The target is a helix-turn-helix transcriptional regulator from Furfurilactobacillus.

Target sequence: MMKKINHSLSQPNDQLPPLLVLGYLKAHHITQDEVAEILGVNRTTVNRKLNNNGTFTVKEAQILNRKLRIPLQLFFSD

Starting antibody Fv, with heavy (HC) and light (LC) chains each numbered sequentially: VH: QVQLQQSGAELVKPGASVKLSCKASGYTITRYLTNWVRQRPEQGLEWIGWIYAKKDFIQYNEKFKGKATLTTDTSSSTAYMQLSRLTSEDSAVYFCARLNGHTSFDYWGQGTLVTVSA VL: DIVMTQSPATLSVTPGDRVSLSCRASQSVYRFLHWYQQKSHESPRLLIKYAKTLESGIPSRFSGSGSGSDFTLSINSVEPEDVGVYYCQNNFQLPFTFGAGTKLELK

Predicted complex (target, then binder):
Amino acid sequence: MMKKINHSLSQPNDQLPPLLVLGYLKAHHITQDEVAEILGVNRTTVNRKLNNNGTFTVKEAQILNRKLRIPLQLFFSD
Amino acid sequence: QVQLQQSGAELVKPGASVKLSCKASGYTITRYLTNWVRQRPEQGLEWIGWIYAKKDFIQYNEKFKGKATLTTDTSSSTAYMQLSRLTSEDSAVYFCARLNGHTSFDYWGQGTLVTVSA
Amino acid sequence: DIVMTQSPATLSVTPGDRVSLSCRASQSVYRFLHWYQQKSHESPRLLIKYAKTLESGIPSRFSGSGSGSDFTLSINSVEPEDVGVYYCQNNFQLPFTFGAGTKLELK
Repeated sequence: MMKKINHSLSQPNDQLPPLLVLGYLKAHHITQDEVAEILGVNRTTVNRKLNNNGTFTVKEAQILNRKLRIPLQLFFSD
Repeated sequence: QVQLQQSGAELVKPGASVKLSCKASGYTITRYLTNWVRQRPEQGLEWIGWIYAKKDFIQYNEKFKGKATLTTDTSSSTAYMQLSRLTSEDSAVYFCARLNGHTSFDYWGQGTLVTVSA
Repeated sequence: DIVMTQSPATLSVTPGDRVSLSCRASQSVYRFLHWYQQKSHESPRLLIKYAKTLESGIPSRFSGSGSGSDFTLSINSVEPEDVGVYYCQNNFQLPFTFGAGTKLELK
């Protein structure tokens, strides 16, 4: 029977990962389904855009900024 | 290695226009928002607007709509700001600054002094 | 527009002092709050991003705290080269707005 190993605690990383739209959604408890409903697209399309397989348009970014208060600059950094 | 180099000081008459430049080196200008900030004597910092060249997306502070016009020449890695119908209220130092990824002005140009004098 | 209110306007210090600079936002900016230092005749320099994260190359005597609408920049032992003006910036909502600054000067 293998001994259970206690991992050392990860240091809390006070350096936040780069804030992407996905990170903002998680921090603010906004679901991808909510984003999909607002944009009038399916959740799979939202997931692809959030994971950099497709980008949000300027218009989509402005809608999400208005409806969800997502800071606009988060949509336009590579 | 990242650097924003701005054009030299301008001395102009009321009613004129000037076009300020901000040359980016050490990074790809189309991948970042280029911002412009005004600092008037003994006053703080005022955000003028940004341009995202990749999507030709521009946002202005409402205060500067009609005063400032932002453009980019991607081939020369240079951002421009034209200020029109200058008055003494427009005398200031004008900075360009890069918005780092999602967050902050991590690199600033050295500033361009604009003096509007009759 | 989000109004950023900084206090005090001026802070006269002796090297070695521990100081705190206040920044208050007129509405929540969450952690989208940055601090800049501007020395005489220089461009602003990013010190702290997201209220608490020290920018690379900034001395560890600088720290930031707060979230929402109340923020503090601390310098745990002021050095003579820290003289300048410190600005906080709303980065949550356009237009981006700055406080009026706190001038740090030597006695």

Binding was never measured; every structure and outcome here came from computational prediction.

The first round made the edit LC Q93D in CDR-L3, where the glutamine only grazed the target's R69. (Residues without an HC or LC label belong to the target.) When it was introduced, predicted binding improved. The aspartate lay loosely against N65 and R69, while HC H102 and LC Y50 lost contact with L19. A negative charge near an arginine may have helped, although no salt bridge appeared in this model. The edit was carried forward.

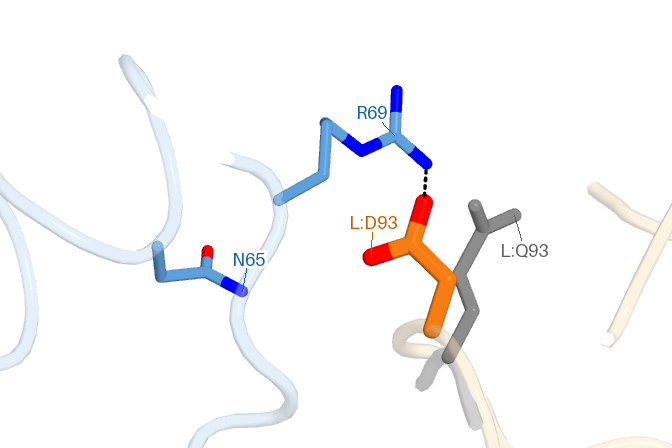
LC Q93D beside N65 and R69, with the old side chain in gray, the new one in orange and target residues in blue. In every panel, a dashed line is a polar contact in that particular model; the description keeps to bonds found in a majority of the models.

Round 2 tried HC H102Y in CDR-H3, where the histidine rested against S77. Checked in silico, it looked like a major downgrade, and the variant could not be placed reliably on the target. The loop, as it then stood, may have been unable to accommodate the larger ring.

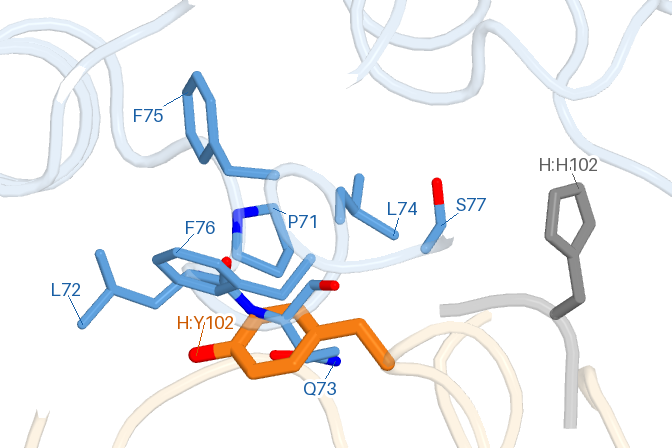
HC H102Y laid onto the earlier design's pose, near target residues P71 through S77.

Round 3 tested LC F32N in CDR-L1, whose phenylalanine sat against Y24, P71 and L74. The edit made for a far worse predicted binder, with no dependable binding mode. Those target residues offer a largely nonpolar surface, which a small, polar asparagine would probably cover poorly.

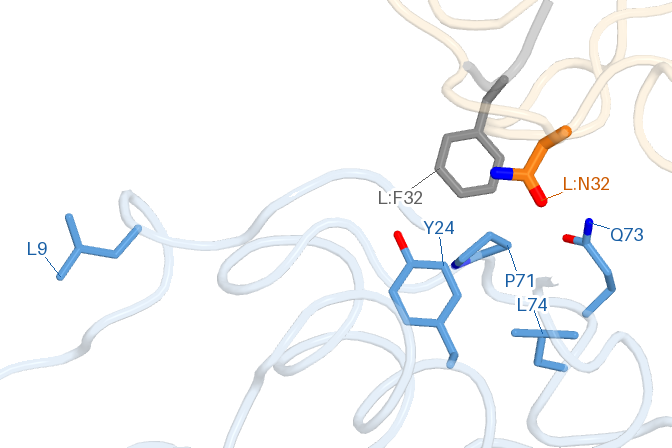
LC F32N with the target's Y24, P71 and L74.

In round 4, HC G101Y replaced a CDR-H3 glycine that brushed L20, Q73 and S77. The change seemed to hurt predicted binding. The tyrosine reached H7, near the target's N terminus, but that contact evidently did not pay for the substitution. Such a large side chain may have fitted the loop poorly.

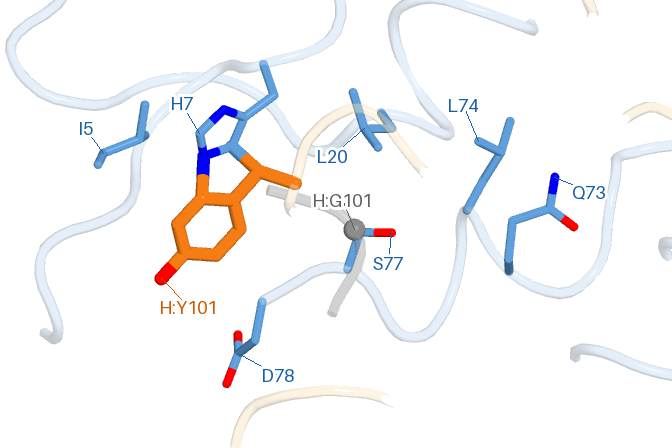
HC G101Y with the target's H7, L20, Q73 and S77.

Round 5 introduced HC Q59T in CDR-H2, where the glutamine lightly touched Q62 and L72. The variant's predicted binding trailed that of the best design so far by a wide margin, and its position on the target was uncertain. The faint original contacts did not explain so large a loss.

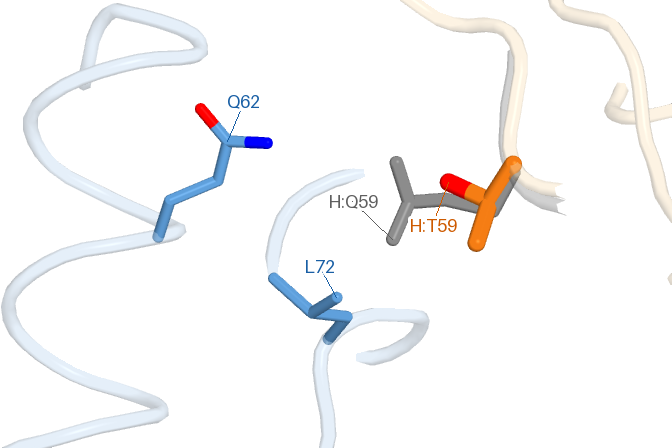
HC Q59T overlaid on the earlier pose, beside Q62 and L72.

Round 6 combined HC K55I/HC H102F/LC Y30G, whose original side chains met V58, S77 and H28, respectively. Against the best design so far, the variant lost heavily on predicted affinity and yielded no trustworthy complex. It removed a charge, stripped the ring from H28 and again put a larger aromatic at HC 102, so the blame could not be assigned.

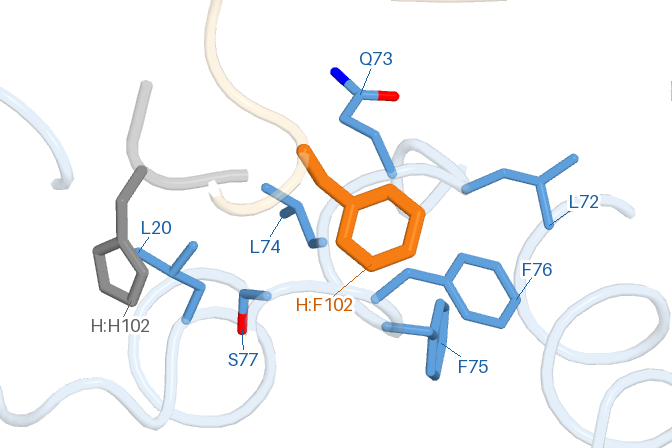
HC H102F overlaid on the earlier pose, near L20 and target residues L72 through S77.

Round 7 brought together HC G101P/HC H102Y/LC F92Q. The glycine had skimmed L20, Q73 and S77, the histidine had leaned on S77, and the CDR-L3 phenylalanine had covered Y24 and P71. With these edits, modelled binding improved, and all three were carried forward.

The pose shifted. HC P101 settled against L74 and S77, and HC Y102 against L20 and S77. LC Q92 lay along R69 and hydrogen-bonded to its backbone. R69 also gained a hydrogen bond from the LC S28 backbone and now formed a salt bridge with LC D93, while HC F57 and HC Q59 closed on L72. Since HC H102Y alone had fared badly, its effect depended on its companions. Proline may have shaped the loop to accept the tyrosine, but no edit could be credited separately.

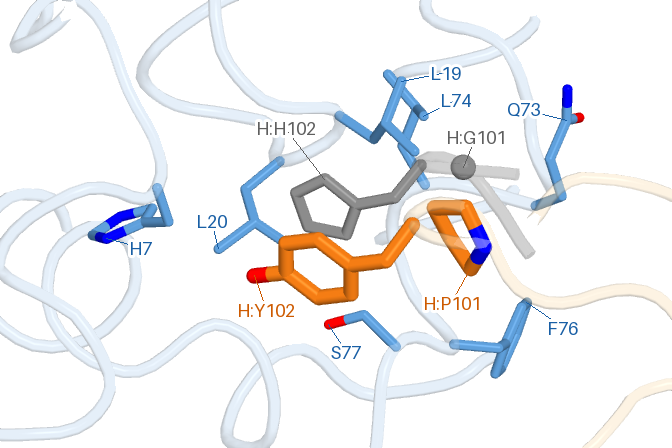
HC G101P/HC H102Y with the target's L20, L74 and S77.

Round 8 tried HC F57W/LC R31S/LC N91S. The CDR-H2 phenylalanine nestled among V58, Q62, L72 and F76, and the arginine had no lasting contact. The CDR-L3 asparagine hydrogen-bonded to Q73 through both backbone and side chain. In silico, this looked like a severe downgrade, with no credible placement. Crowding at HC 57 or weaker bonding to Q73 could each have contributed.

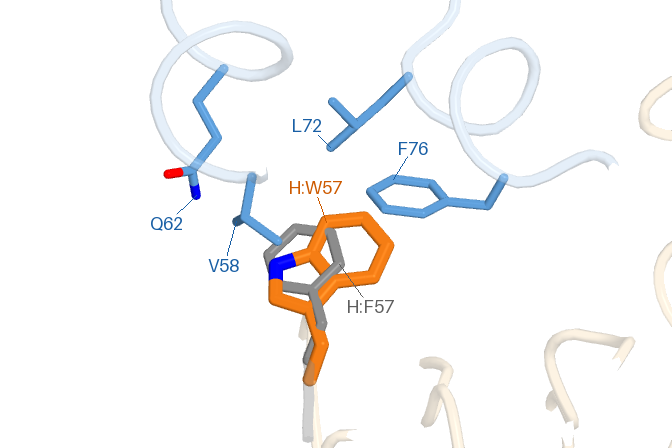
HC F57W laid onto the earlier pose, among V58, Q62, L72 and F76.

Round 9 tested HC F57W/LC N91S/LC F96Y, repeating two of those edits and adding a hydroxyl to a CDR-L3 ring that pressed against Q73. The combination made for a much poorer predicted binder, again without a reliable pose. Suspicion fell on the shared edits, though the hydroxyl's effect remained unknown.

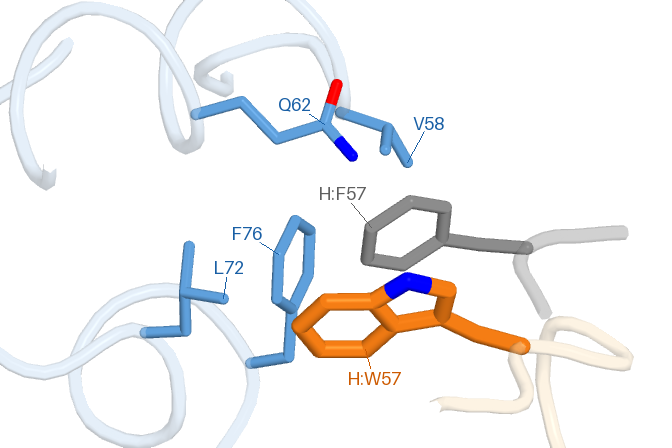
HC F57W with the target's V58, Q62, L72 and F76.

Round 10 made HC L33A/HC F57W/LC K52T. The CDR-H1 leucine bordered Q73, the phenylalanine occupied its patch between V58 and F76, and the CDR-L2 lysine made no steady contact. Together, the changes seemed to do essentially nothing to predicted binding, and they were not kept.

In a shifted pose, HC W57 touched V58, A61, L72, F75 and F76. HC A33 and HC W50 met F76, and LC L94 reached L72. However, HC Q59 left L72, and HC P101 left L74 and S77. Gains and losses apparently cancelled, showing that tryptophan could be accommodated in this setting.

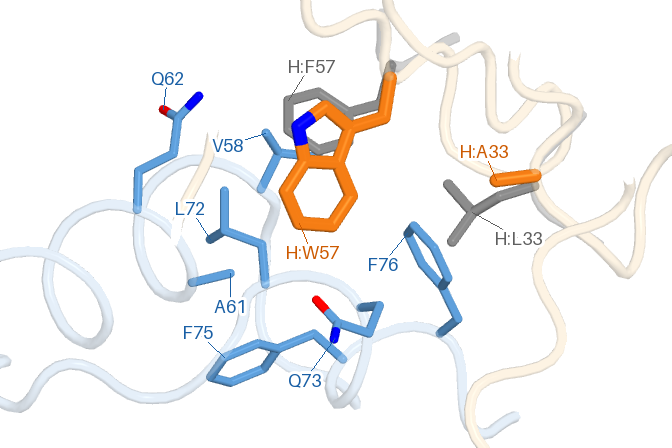
HC F57W/HC L33A with the target's V58, A61, L72, Q73, F75 and F76.

Round 11 combined HC F105L/LC K52T/LC N91S. Of the original residues, only the asparagine engaged the target consistently, at Q73. Predicted binding fell far behind that of the best design so far, and no convincing complex emerged. LC N91S was the likeliest cause, although shrinking HC F105 might have disturbed the support for CDR-H3.

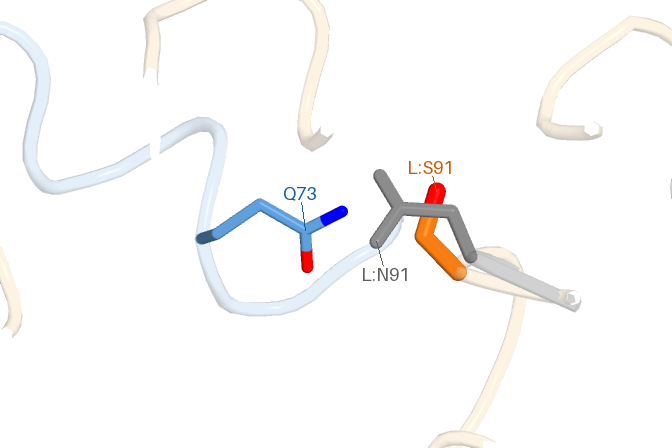
LC N91S superimposed on the earlier pose, next to Q73.

Round 12 tested LC N91S alone, changing only that hydrogen-bonding partner of Q73. The variant lost badly on predicted affinity and had no well-defined pose. This edit was therefore damaging enough to account for rounds 8, 9 and 11, without clearing its companions there. Serine can hydrogen-bond, but it is shorter than asparagine and probably could not reproduce the amide's bond to Q73.

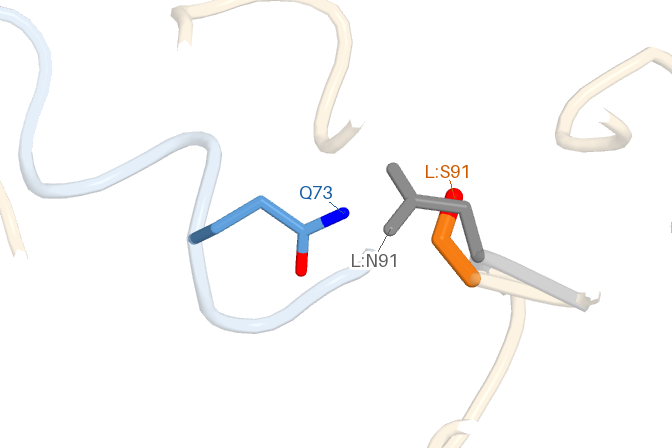
LC N91S and the target's Q73, shown in the earlier design's pose.

Round 13 tried HC R31S/HC F57W/LC N91S. The CDR-H1 arginine was only just in reach of D78, while the other two residues held the V58 patch and Q73. When these edits entered the best design so far, predicted binding declined steeply, and the placement was again unreliable. With LC N91S present, little could be learned about the arginine.

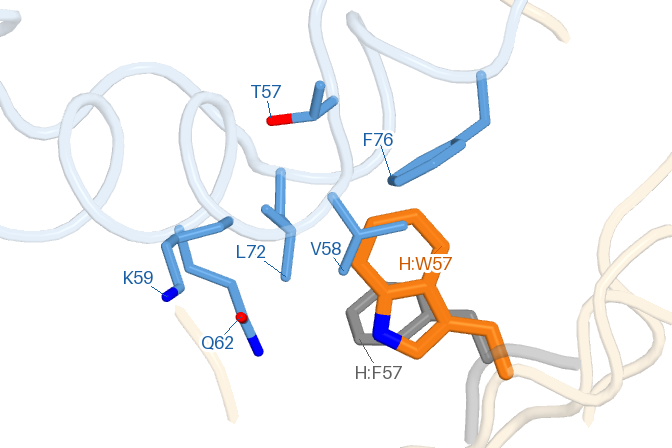
HC F57W superimposed on the earlier pose, near V58, Q62, L72 and F76.

Round 14 introduced HC L99I/LC Y50S/LC D93N. The CDR-H3 leucine flanked Q73, the CDR-L2 tyrosine had no stable contact, and the aspartate was salt-bridged to R69. The computed result looked like a large downgrade.

HC I99 still met Q73, now joined by HC T103, and LC S50 grazed L16, but LC N93 no longer held R69. The pose moved, separating HC F57 from L72, HC P101 from L74 and HC Y102 from S77. Losing the charge pair was a plausible cause, consistent with round 1, though it was not isolated.

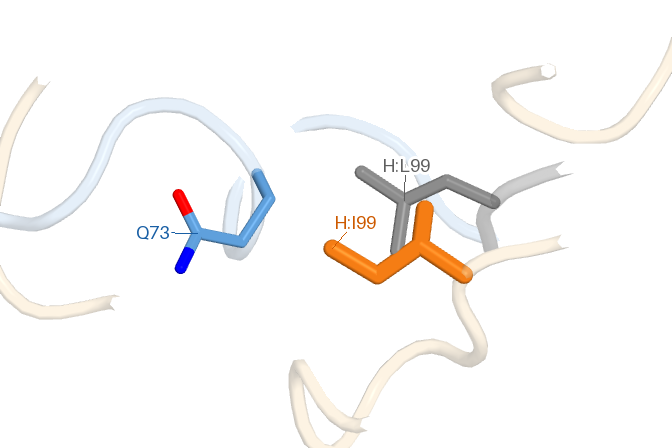
HC L99I beside the target's Q73.

Round 15 made LC N91T, again replacing the asparagine bonded to Q73. This made for a far weaker binder in the prediction. Threonine kept the backbone hydrogen bond but lost the side-chain one. The pose shifted, bringing HC T103 against Q73 while HC P101 left L74 and S77 and HC Y102 left L20. Together with the serine result, this suggested that the position needed asparagine's reach and amide geometry, which a short hydroxyl side chain could not supply.

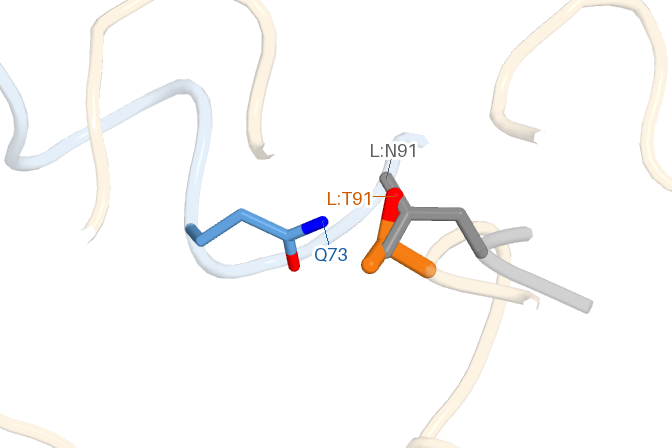
LC N91T beside the target's Q73.

Round 16 tested LC Y50Q/LC D93P/LC F96Y. The tyrosine lacked a regular partner, the aspartate paired with R69, and the phenylalanine lined Q73. The changes seemed to hurt predicted binding greatly, leaving the pose unresolved. Proline removed the negative charge and may have distorted CDR-L3, but the other edits could also have mattered.

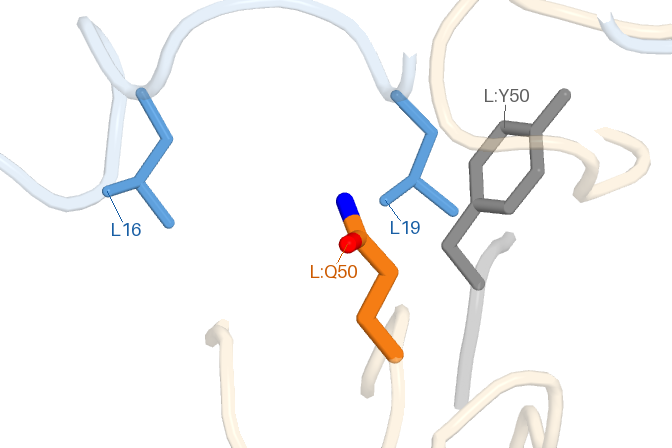
LC Y50Q with the target's L16 and L19.

Round 17 isolated HC F57W, enlarging the ring that lay among V58, Q62, L72 and F76. Modelled binding trailed that of the best design so far. Tryptophan retained only V58 and L72. LC L94 gained contact with L72, but HC K55 lost both its contact with V58 and its hydrogen bond to the F56 backbone. The larger ring probably fitted less well unless its surroundings also changed, as they had in round 10.

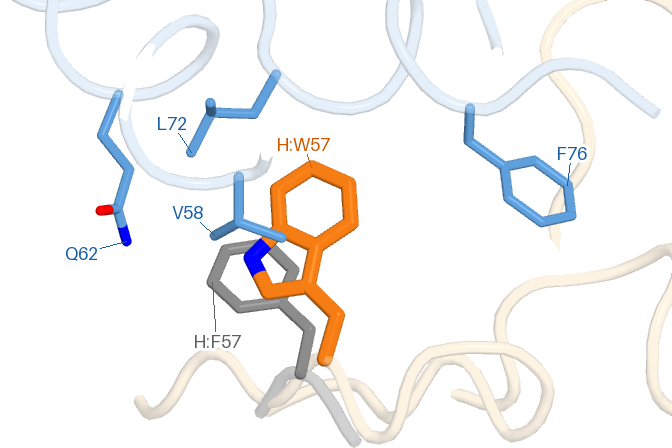
HC F57W alone, with the target's V58, Q62, L72 and F76.

Round 18 changed CDR-H3 with HC N100Q/HC Y102E/HC T103I. The asparagine brushed F76, the tyrosine rested on L20 and S77, and the threonine had no persistent contact. The variant lost decisively on predicted affinity and could not be positioned with confidence. Putting a charged glutamate against the nonpolar L20 may have been costly, though the edits were not separated.

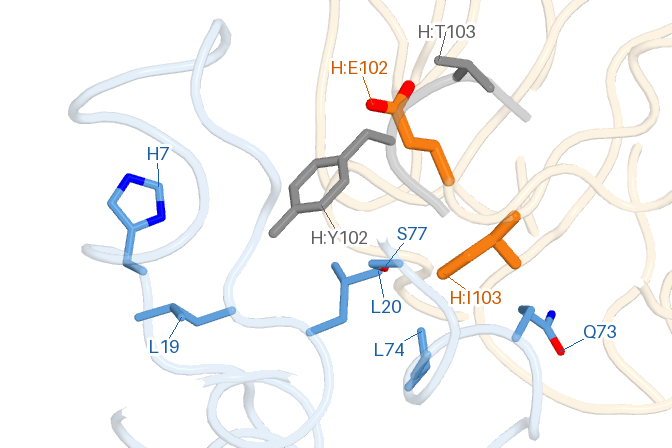
HC Y102E/HC T103I with the target's L19, L20, Q73, L74 and S77.

The best design overall came from round 7 and carried HC G101P/HC H102Y/LC F92Q/LC Q93D. It was predicted to bind far better than the starting antibody, with moderate confidence in the modelled interface.

Final design: VH: QVQLQQSGAELVKPGASVKLSCKASGYTITRYLTNWVRQRPEQGLEWIGWIYAKKDFIQYNEKFKGKATLTTDTSSSTAYMQLSRLTSEDSAVYFCARLNPYTSFDYWGQGTLVTVSA VL: DIVMTQSPATLSVTPGDRVSLSCRASQSVYRFLHWYQQKSHESPRLLIKYAKTLESGIPSRFSGSGSGSDFTLSINSVEPEDVGVYYCQNNQDLPFTFGAGTKLELK

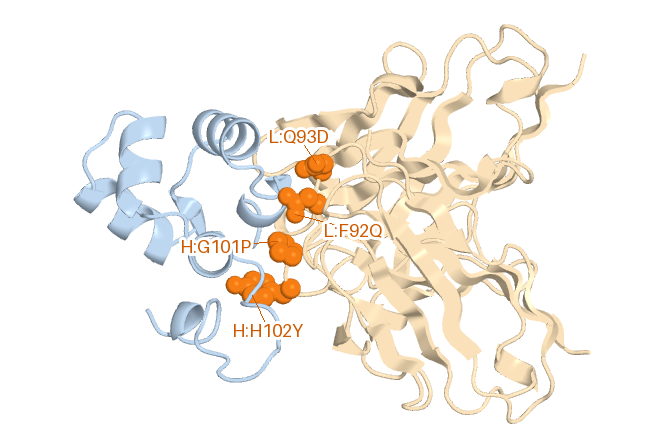
The whole final complex, with the target in pale blue, the binder in pale orange and side chains that differ from the start as orange spheres.

For this target, the predictions favored an interface centered on the helical residue Q73, with asparagine at LC 91 supplying hydrogen bonds and HC L33, HC W50, HC L99 and LC F96 surrounding it. At the loop residue R69, they favored a negative charge at LC 93, accompanied by glutamine at LC 92. The nonpolar patches suited phenylalanine, at LC 32 against Y24, P71 and L74, and at HC 57 against V58, L72 and F76. In CDR-H3, proline at HC 101 and tyrosine at HC 102 covered L20, L74 and S77, but were favored only as a set with LC Q92. The salt bridge from HC K54 to D78 and the contact of HC Y52 with F76 persisted without being tested.

The predictions argued against serine or threonine at LC 91, asparagine at LC 32, threonine at HC 59, and lone enlargements to tyrosine at HC 101 or HC 102 or to tryptophan at HC 57. Less directly, they also discouraged giving up the charge at LC 93 or placing one at HC 102.